The binder covers a continuous patch of its target, the nitrogen regulatory protein P-II from Pseudomonadota (possibly one domain of it). The patch combines an exposed strand edge, a helix face lined with small and greasy residues, and a loop carrying a tryptophan. Everything here is computed: the structures are models, and each verdict comes from how a structure predictor scores the interface, not from a laboratory measurement.

Target sequence: MKEIKAYVHASRIADVIAGLKGSTVWGDPNHDEHNLAVYVVKGSLVPLDDAERHYSLELGEEIINEYKVELHCHDEDVPALVDVIRRTARTGSAVAGWIYVMDIASAEPIR
Starting binder sequence, a 66-residue minibinder: GRISFNEGYGLTEEEFEEAVEQGRFVLQDKNGNYFHFEYEGPMDEADKEEFREIAYKIADILLSDN

Predicted complex (target, then binder):
């Protein structure tokens, strides 16, 4: 079992979610429990434009809203899901975000 | 008005707006997949507007039947 964690720009997150929902891996009856979580975090990715560039008085620094996507999946699904995220999260920047793949030692549904 | 949540979480538009204002919600699509959405950290008014706009786009994607 793997966790995929990705940090993407606000302008891309809706297309990322649409890509994940539309993938054949996502709709597979044998792999139908993905438990997708999306968090908005303040981060230091390079802003895409002035609208994204934001100075937070509460935090006292220039930051952007980054969209952190977390999901778990079977090992065999990782290449397809990473490919979806990579394709949908592009911005034209040299670094549009980050994708991490991590091992899960154990996972079970709470029933 | 009401957005179409009846196959998902069964929320009214008002309940969804309240959840977005609190910075967290959970939706379930037609296939039973759960989608957790949470804003971590402080939100100023611009952050709330952005989060709400994106939350509606995502809800439309997740709850629509294409």
């Amino acid at each position: 079992m793997k966790e995929i964690k990705a940090y993407v720009h606000a302008s891309r997150i809706a297309d990322v979610i649409a890509g994940l929902k539309g993938s054949t891996v996502w709709g597979d009856p044998n792999h139908d429990e993905h438990n997708l979580a999306v968090y908005v975090v303040k981060g230091s990715l390079v802003p895409l434009d002035d609208a994204e560039r934001h100075y937070s008085l509460e935090l006292g620094e220039e930051i952007i809203n980054e969209y952190k996507v977390e999901l778990h999946c079977h090992d065999e699904d990782v290449p397809a899901l990473v490919d979806v995220i990579r394709r949908t999260a592009r911005t034209g920047s040299a670094v549009a975000g980050w994708i991490y793949v991590m091992d899960i030692a154990s996972a079970e549904p709470i029933r | 008005g009401r957005i179409s949540f009846n196959e998902g979480y069964g929320l009214t538009e008002e309940e969804f707006e309240e959840a977005v204002e609190q910075g967290r919600f959970v939706l379930q699509d037609k296939n039973g997949n759960y989608f957790h959405f949470e804003y971590e950290g402080p939100m100023d008014e611009a952050d709330k507007e952005e989060f709400r706009e994106i939350a509606y786009k995502i809800a439309d994607i997740l709850l629509s039947d294409n």

On the target, the strand edge runs from Asn35 to Lys42, the helix face includes Ala10, Ile13, Ala14, Ile17 and Ala18, and the loop holds Trp26 and Gly27. Strand 2 of the binder (about residues 33 to 39) pairs with the target's strand edge through backbone hydrogen bonds. Helix 2 of the binder (about residues 47 to 62) lies against the target's helix. In each trial, mutations are made in the parent sequence, the best design so far, and judged against it.

### Trial 1: D29E/I61W

Problem: Asp29 sits on strand 1 of the binder and Ile61 near the end of helix 2. What happens when the acid grows by one carbon and the isoleucine becomes a large aromatic?

Solution: Predicted affinity decreases, and the parent sequence stands. In the parent, Ile61 nestles against the target's Ala14 and Ala18, and its backbone hydrogen-bonds to Lys21; Asp29 makes only slight contact with Trp26. The model places neither new side chain reliably. Tryptophan is probably too bulky for a spot shaped by two alanines, though the pair of mutations is not separated.

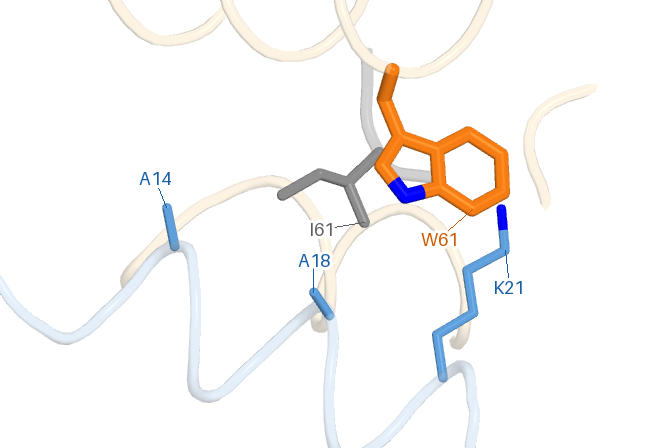
I61W laid onto the earlier design's pose, near target Ala14, Ala18 and Lys21 (old side chain gray, new one orange, target blue). The close-ups each come from a single predicted structure, whose polar contacts are dashed; the text goes by what most predictions agree on, which may be fewer bonds.

### Trial 2: Y34E/L62Y

Problem: Tyr34 is on strand 2 of the binder and Leu62 at the end of helix 2. Can the first become an acid while the second becomes aromatic?

Solution: The pair is predicted to be tolerated, with no real change, so the parent sequence is kept. Tyr34 contributes backbone hydrogen bonds with the target's Leu36, which may depend little on the side chain. Leu62 touches the target's Ile17 and its backbone bonds to Lys21; tyrosine could still offer a partly nonpolar surface there. Neither replacement has a dependable modelled position.

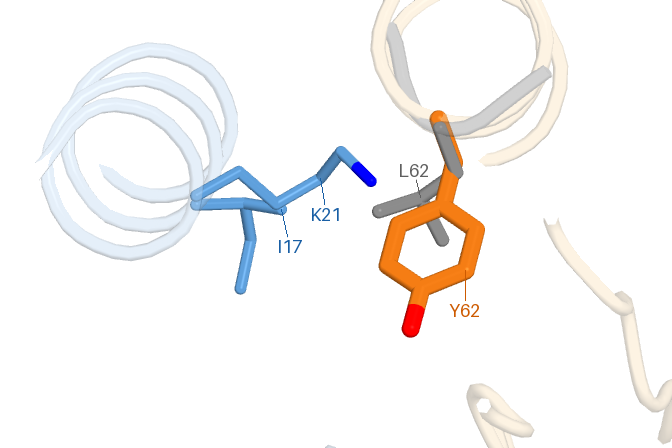
L62Y near target Ile17 and Lys21.

### Trial 3: E38I/L62D

Problem: Glu38 lies mid-strand in the binder. What if it turns greasy while Leu62, on helix 2, turns acidic?

Solution: The double mutation is predicted to destabilize the complex, and it is not carried forward. Glu38 pairs through its backbone with the target's Val38 and Val40 and rests on the target's Tyr39, while Leu62 covers Ile17. The model is unsure where either new residue goes. A likely contributor is Asp62, whose charge suits a greasy neighbor like Ile17 poorly, but E38I may share the blame.

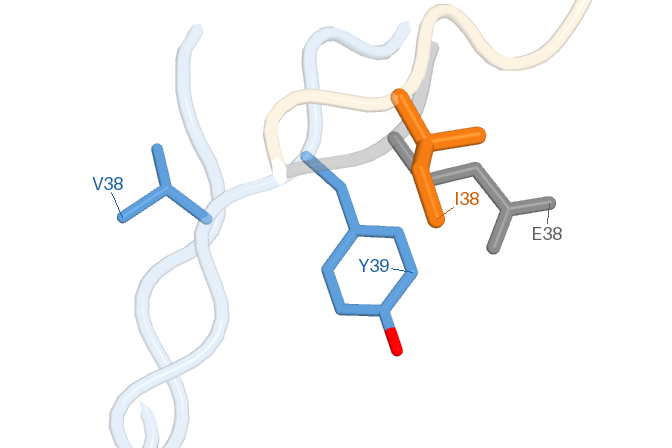
E38I near target Val38 and Tyr39.

### Trial 4: E50N/K57F

Problem: Both residues are on helix 2 of the binder. Does the interface accept a shorter, uncharged side chain at 50 and an aromatic one at 57?

Solution: No; the change is predicted to be damaging, and the parent sequence remains. Glu50 hydrogen-bonds to the target's Asn65 and Tyr67, and Lys57 lies along Ala14. Neither substitute is placed with confidence. Asparagine is shorter than glutamate and may not reach the same partners, but nothing here separates its effect from that of Phe57.

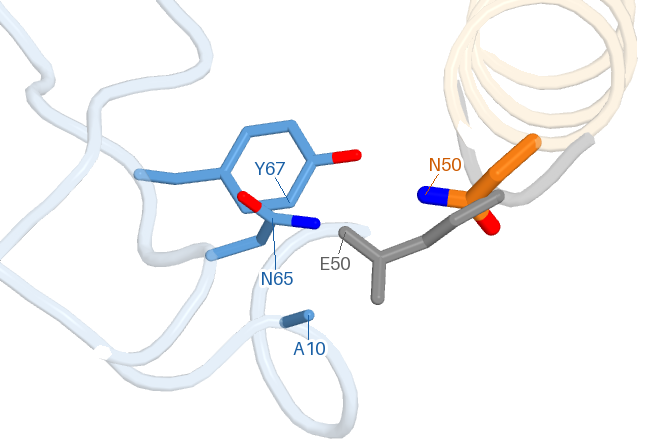
E50N near target Ala10, Asn65 and Tyr67.

### Trial 5: N33I/Y34M

Problem: These neighbors open strand 2 of the binder. What do two flexible or branched greasy side chains do in place of asparagine and tyrosine?

Solution: Predicted affinity increases, and both mutations join the parent sequence. Residue 33 touches the target's Trp26 before and after, and residue 34 keeps its backbone bonds with Leu36. Nearby, Asp29 gains a hydrogen bond to Trp26 and Asn31 a contact with Gly27, while His36 loses its bond to Asn35. Isoleucine probably suits the greasy face of Trp26 better than polar asparagine does, though the two mutations share the credit.

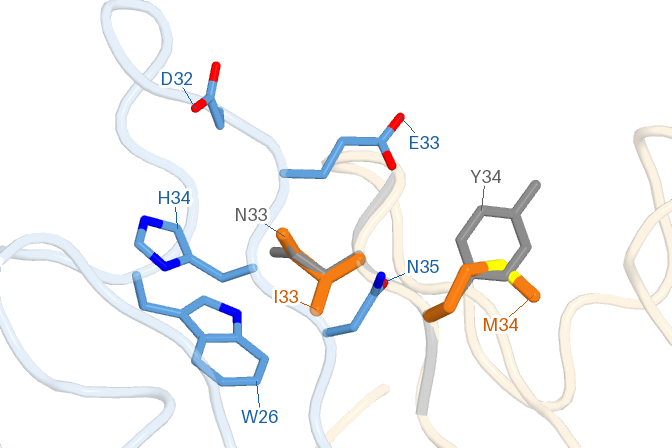
N33I/Y34M near target Trp26 and the stretch from Asp32 to Asn35.

### Trial 6: H36F/E40D

Problem: His36 is on strand 2 of the binder and Glu40 in the loop just after it. Can one become aromatic and greasy while the other loses a carbon?

Solution: The pair is tolerated, with predicted affinity about level, so the parent sequence does not change. Phe36 keeps backbone bonding with the target's Val38 but not with Leu36, and loses its contact with Ala37. Asp40 keeps its backbone bond with Val40 but drops its contacts with Tyr39 and Val41. Binder Phe37 gains Ile17 and Ile58 gains Ala14, while Asp29 loses its bond to Trp26. Gains and losses may roughly cancel.

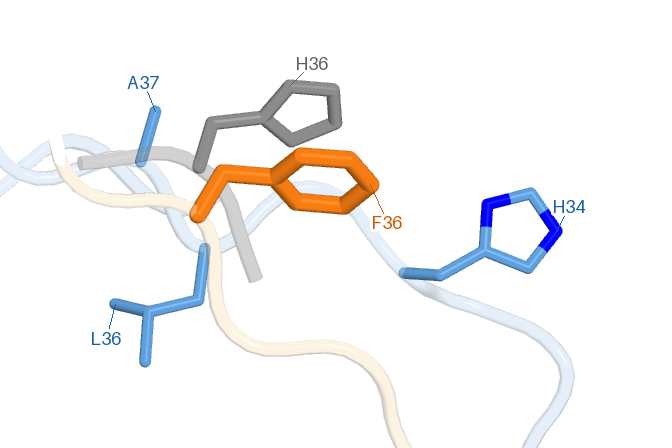
H36F near target His34, Leu36 and Ala37.

### Trial 7: D29E/D47K

Problem: Asp47 is at the start of helix 2 of the binder. What follows if its charge is reversed while Asp29, on strand 1, is lengthened to glutamate?

Solution: The complex is predicted to be strongly destabilized, and the parent sequence holds. Asp47 forms a salt bridge with the target's Lys42 and a hydrogen bond to Asn65; Asp29 hydrogen-bonds to Trp26. No trustworthy position emerges for either replacement. Lysine facing Lys42 would put like charges together, which probably accounts for much of the loss, although D29E comes along with it.

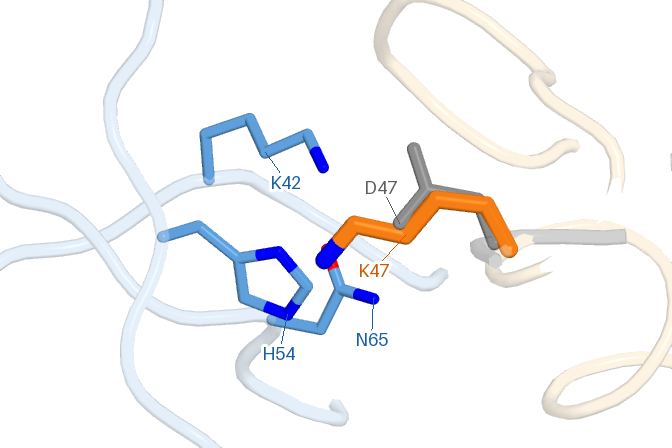
D47K laid onto the earlier design's pose, near target Lys42, His54 and Asn65.

### Trial 8: N31D/L62Q

Problem: Asn31 sits in the loop before strand 2 of the binder. Is a negative charge acceptable there, together with a polar side chain at helix position 62?

Solution: The combination is predicted to be damaging, so the parent sequence stays. Asn31 touches the target's Gly27, and the backbone of Leu62 bonds to Lys21. Both new side chains are left without a settled position. Glutamine gives up leucine's greasy character at the edge of the interface, a plausible cost, but the share owed to Asp31 is unknown.

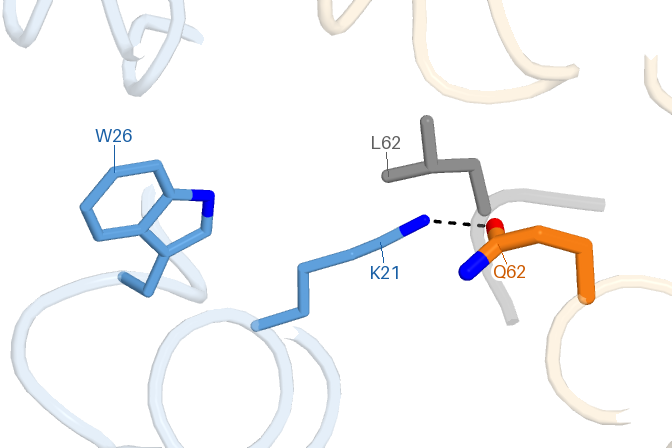
L62Q near target Lys21 and Trp26.

### Trial 9: F37R/Y39Q

Problem: Both residues are on strand 2 of the binder. What happens when two aromatics give way to a positive charge and a polar amide?

Solution: Predicted affinity decreases sharply, and neither mutation is kept. Phe37 lies against the target's Val38, Val40 and Tyr67. Tyr39 touches Val40 and Asn65 and hydrogen-bonds to Lys42 and Asn65. The model has no firm placement for the replacements. A charged arginine is a poor match for the greasy group around position 37, and glutamine lacks tyrosine's ring, so either could contribute.

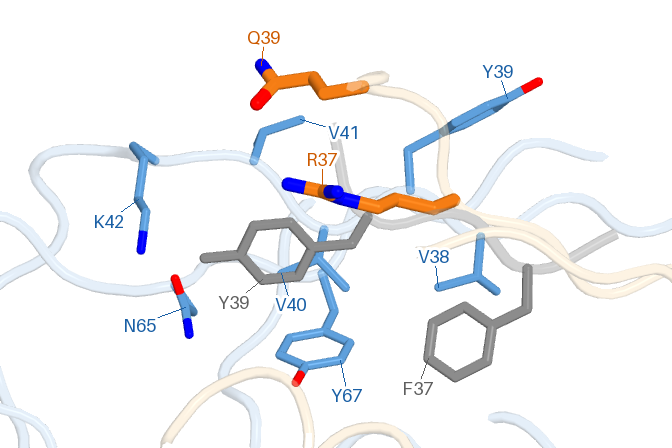
F37R/Y39Q laid onto the earlier design's pose, near target Val38, Val40, Lys42, Asn65 and Tyr67.

### Trial 10: F37M

Problem: Position 37 of the binder changes alone this time. Can a flexible, unbranched greasy side chain replace the phenylalanine ring?

Solution: F37M is predicted to be highly advantageous, and Met37 enters the parent sequence. It keeps contact with the target's Val38 and Tyr67 but gives up Val40. Elsewhere, Glu50 gains contact with Ala10, and the backbone of Leu62 loses its bond to Lys21. Methionine stays nonpolar, as the site seems to require, but these modest contact changes do not explain so large a gain.

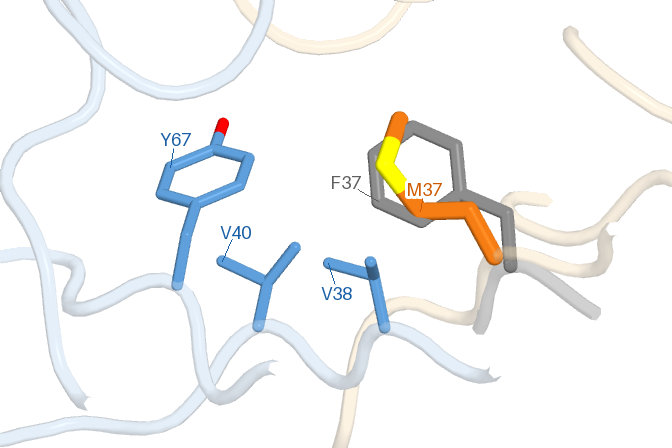
F37M near target Val38, Val40 and Tyr67.

### Trial 11: I61Y

Problem: Ile61, on helix 2 of the binder, changes on its own. Does tyrosine fit there?

Solution: The mutation is predicted to destabilize the complex, and Ile61 remains in the parent sequence. Tyr61 still touches the target's Ala14 and Ala18 and gains a hydrogen bond to Asp15, but the backbone bond to Lys21 disappears. Ile58 gains Ala14, while Leu62 loses Trp26. The larger side chain probably fits less easily beside the alanines, and the new bond does not make up for it.

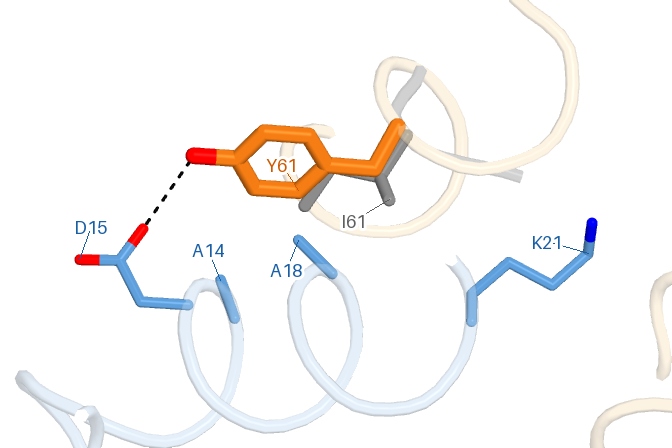
I61Y near target Ala14, Asp15, Ala18 and Lys21.

### Trial 12: M37F/N66D

Problem: Phenylalanine returns at position 37 of the binder, and the last residue, Asn66, becomes an acid. How does the pair compare with the parent sequence?

Solution: It is predicted to be severely damaging, so Met37 and Asn66 stay. Phe37 touches the same two target residues as Met37, Val38 and Tyr67. Asn66 only grazes Lys21, and Asp66 has no lasting contact. Other losses are Ile33 with Gly27, His36 with Tyr39, and Glu50 with Ala10; Leu62 regains its backbone bond to Lys21. The result agrees with the preference for methionine at 37, but the contacts at that site do not show why.

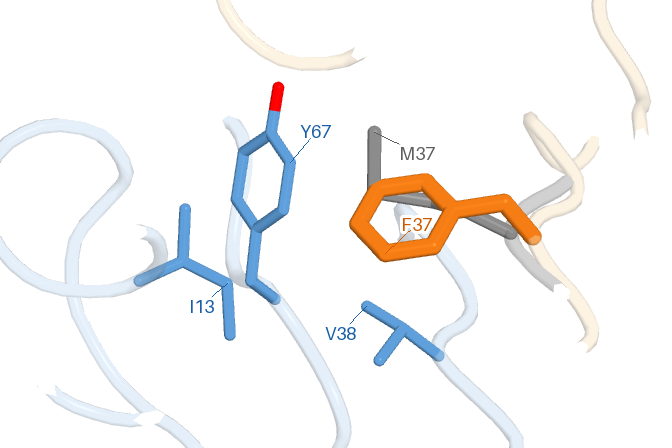
M37F near target Ile13, Val38 and Tyr67.

### Trial 13: H36F/M37H

Problem: Two neighbors on strand 2 of the binder change: histidine leaves position 36 and appears at position 37. Is that exchange acceptable?

Solution: Predicted affinity falls heavily, and the parent sequence is retained. His36 pairs through its backbone with the target's Leu36 and Val38 and touches Tyr39; Met37 covers Val38 and Tyr67. Neither newcomer is confidently positioned. Histidine is more polar than methionine and probably suits the greasy site at 37 poorly. H36F was tolerated alongside E40D, which points toward M37H without proving it.

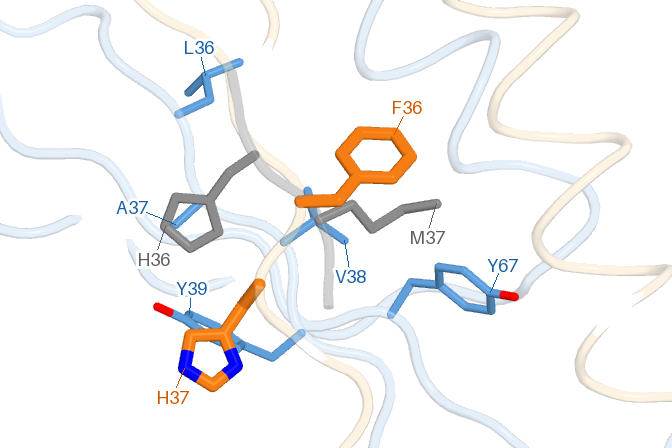
H36F/M37H laid onto the earlier design's pose, near target Leu36, Val38, Tyr39 and Tyr67.

### Trial 14: E38A/L62Q

Problem: What if Glu38, on strand 2 of the binder, is cut back to alanine while Leu62, on helix 2, becomes glutamine?

Solution: The pair is predicted to destabilize the complex greatly, and it is dropped. Glu38 bonds through its backbone with the target's Val38 and Val40 and touches Tyr39; Leu62 contacts Ile17, Lys21 and Trp26. The modelled positions of both replacements are uncertain. Polar glutamine is probably a weaker partner for Ile17 and Trp26, but the trial cannot divide the loss between the two sites.

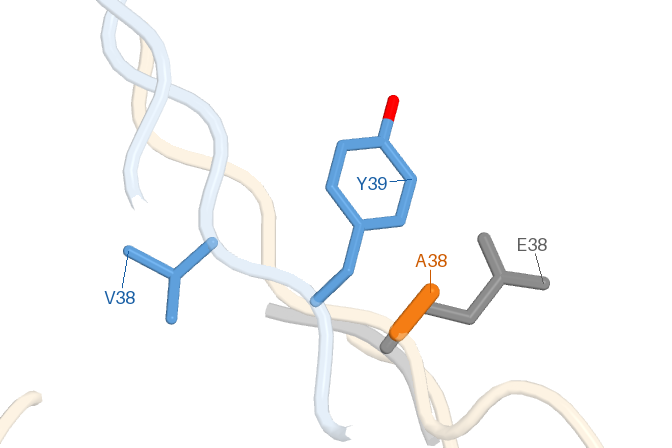
E38A near target Val38 and Tyr39.

### Trial 15: N31K/H36F

Problem: A positive charge enters the loop at position 31 of the binder while position 36, on strand 2, becomes phenylalanine. What is the combined effect?

Solution: The pair is predicted to be advantageous, and both mutations are carried forward. Lys31 keeps contact with the target's Gly27, and its side chain adds a hydrogen bond to the backbone of Trp26. Phe36 keeps the backbone bonds with Leu36 and Val38 and the contact with Tyr39, while Glu38 loses its own contact with Tyr39. Lysine's longer reach may help, but H36F cannot be ruled out as a contributor.

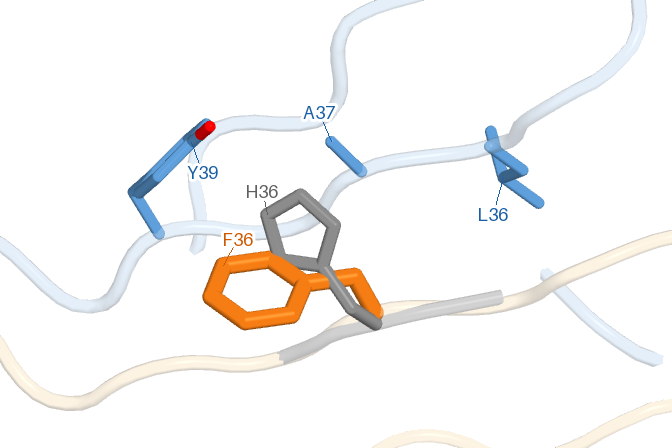
H36F near target Leu36, Ala37 and Tyr39.

### Trial 16: M34Y/I54F

Problem: Tyrosine returns at position 34 of the binder, and Ile54, in the middle of helix 2, becomes phenylalanine. Can the interface absorb both?

Solution: It is predicted not to, by a wide margin, and the parent sequence is unchanged. Met34 touches the target's Asn35 and bonds through its backbone with Leu36. Ile54 sits among Ala10, Ile13 and Tyr67. The model settles on no clear position for either aromatic. Phenylalanine may be too large for the space Ile54 fills, though M34Y could also contribute.

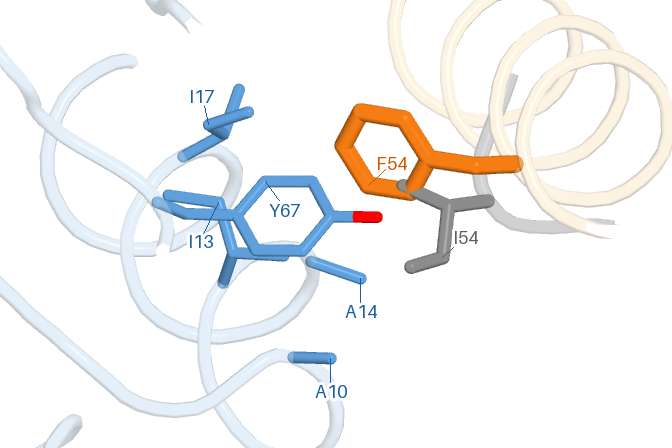
I54F near target Ala10, Ile13 and Tyr67.

### Trial 17: M34L/F35Y

Problem: On strand 2 of the binder, one greasy side chain replaces another at 34, and phenylalanine gains a hydroxyl at 35. Does either matter?

Solution: Together they are predicted to be neutral, so the parent sequence stays as it is. Leu34 keeps Met34's contacts and adds a backbone bond to the target's Asn35. Tyr35 keeps Ile17 and Leu36, loses Val38, and gains both contact and a hydrogen bond with Trp26. Against that, Asp29 loses its bond and contact with Trp26, and Ile61 loses its backbone bond to Lys21. The exchange appears roughly even.

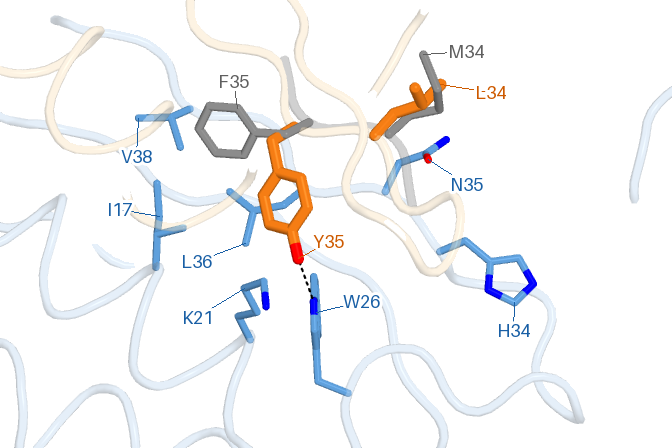
M34L/F35Y near target Ile17, Trp26, Asn35, Leu36 and Val38.

### Trial 18: F35I/Y39E

Problem: Two aromatics on strand 2 of the binder are replaced, one by isoleucine and one by an acid. Does the strand still hold its place?

Solution: The pair is predicted to be severely destabilizing, and the parent sequence stands. Ile35 keeps the target's Leu36 and gains Trp26 but loses Ile17 and Val38. Glu39 barely reaches Val40, and the hydrogen bonds Tyr39 made to Lys42 and Asn65 are gone. Glu50 also loses Tyr67, and Leu62 loses Trp26. Losing tyrosine's ring and bonds probably matters, but F35I may add to the damage.

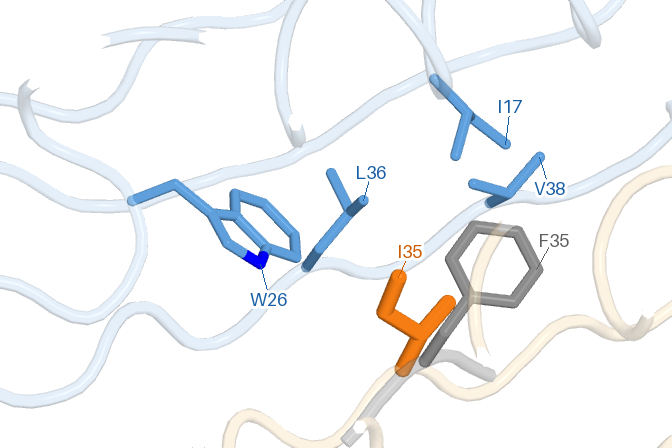
F35I near target Ile17, Trp26, Leu36 and Val38.

### What the target wants

The best design overall is the parent sequence left after Trial 18. It carries N31K/N33I/Y34M/H36F/F37M, and its predicted affinity is far higher than that of the starting binder.

Final binder sequence: GRISFNEGYGLTEEEFEEAVEQGRFVLQDKKGIMFFMEYEGPMDEADKEEFREIAYKIADILLSDN

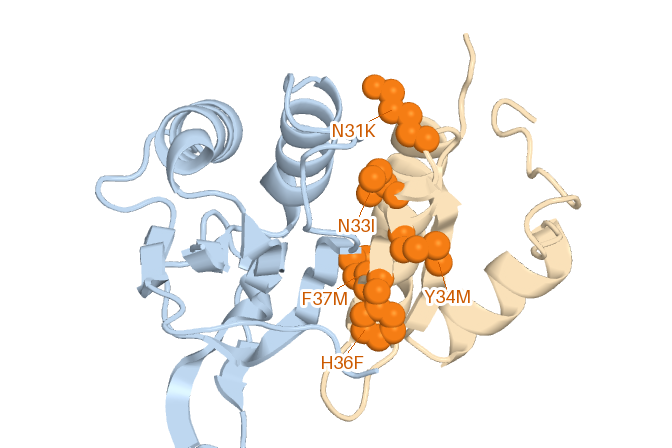
The whole final complex, with target pale blue, binder pale orange, and the side chains that differ from the start as orange spheres.

The clearest lesson is at position 37, which faces the target's Val38 and Tyr67. The predictions favor methionine there: it beats phenylalanine in a single-mutation trial, and the pairs containing arginine or histidine do badly. Position 61, beside Ala14 and Ala18, favors isoleucine. Tyrosine alone is worse, and the pair containing tryptophan also loses.

The other lessons come from paired mutations and are less certain. At the Trp26 loop, Ile33 and Lys31 appear in improved designs. On the strand, position 34 accepts several side chains, position 35 accepts tyrosine in place of phenylalanine, and Phe36 ranges from neutral to helpful except beside His37. Tyr39 appears worth keeping for its ring and its bonds to Lys42 and Asn65.

On the helix, the predictions favor an acid at 47 to face Lys42, glutamate at 50 to reach Asn65 and Tyr67, and isoleucine at 54. At 62, leucine is the safe choice; tyrosine is tolerated, while every pair with aspartate or glutamine there loses. In short, keep the strand pairing, keep the side chains facing the valines and Ile17 greasy, and avoid positive charge near Lys42 and oversized side chains beside the alanines.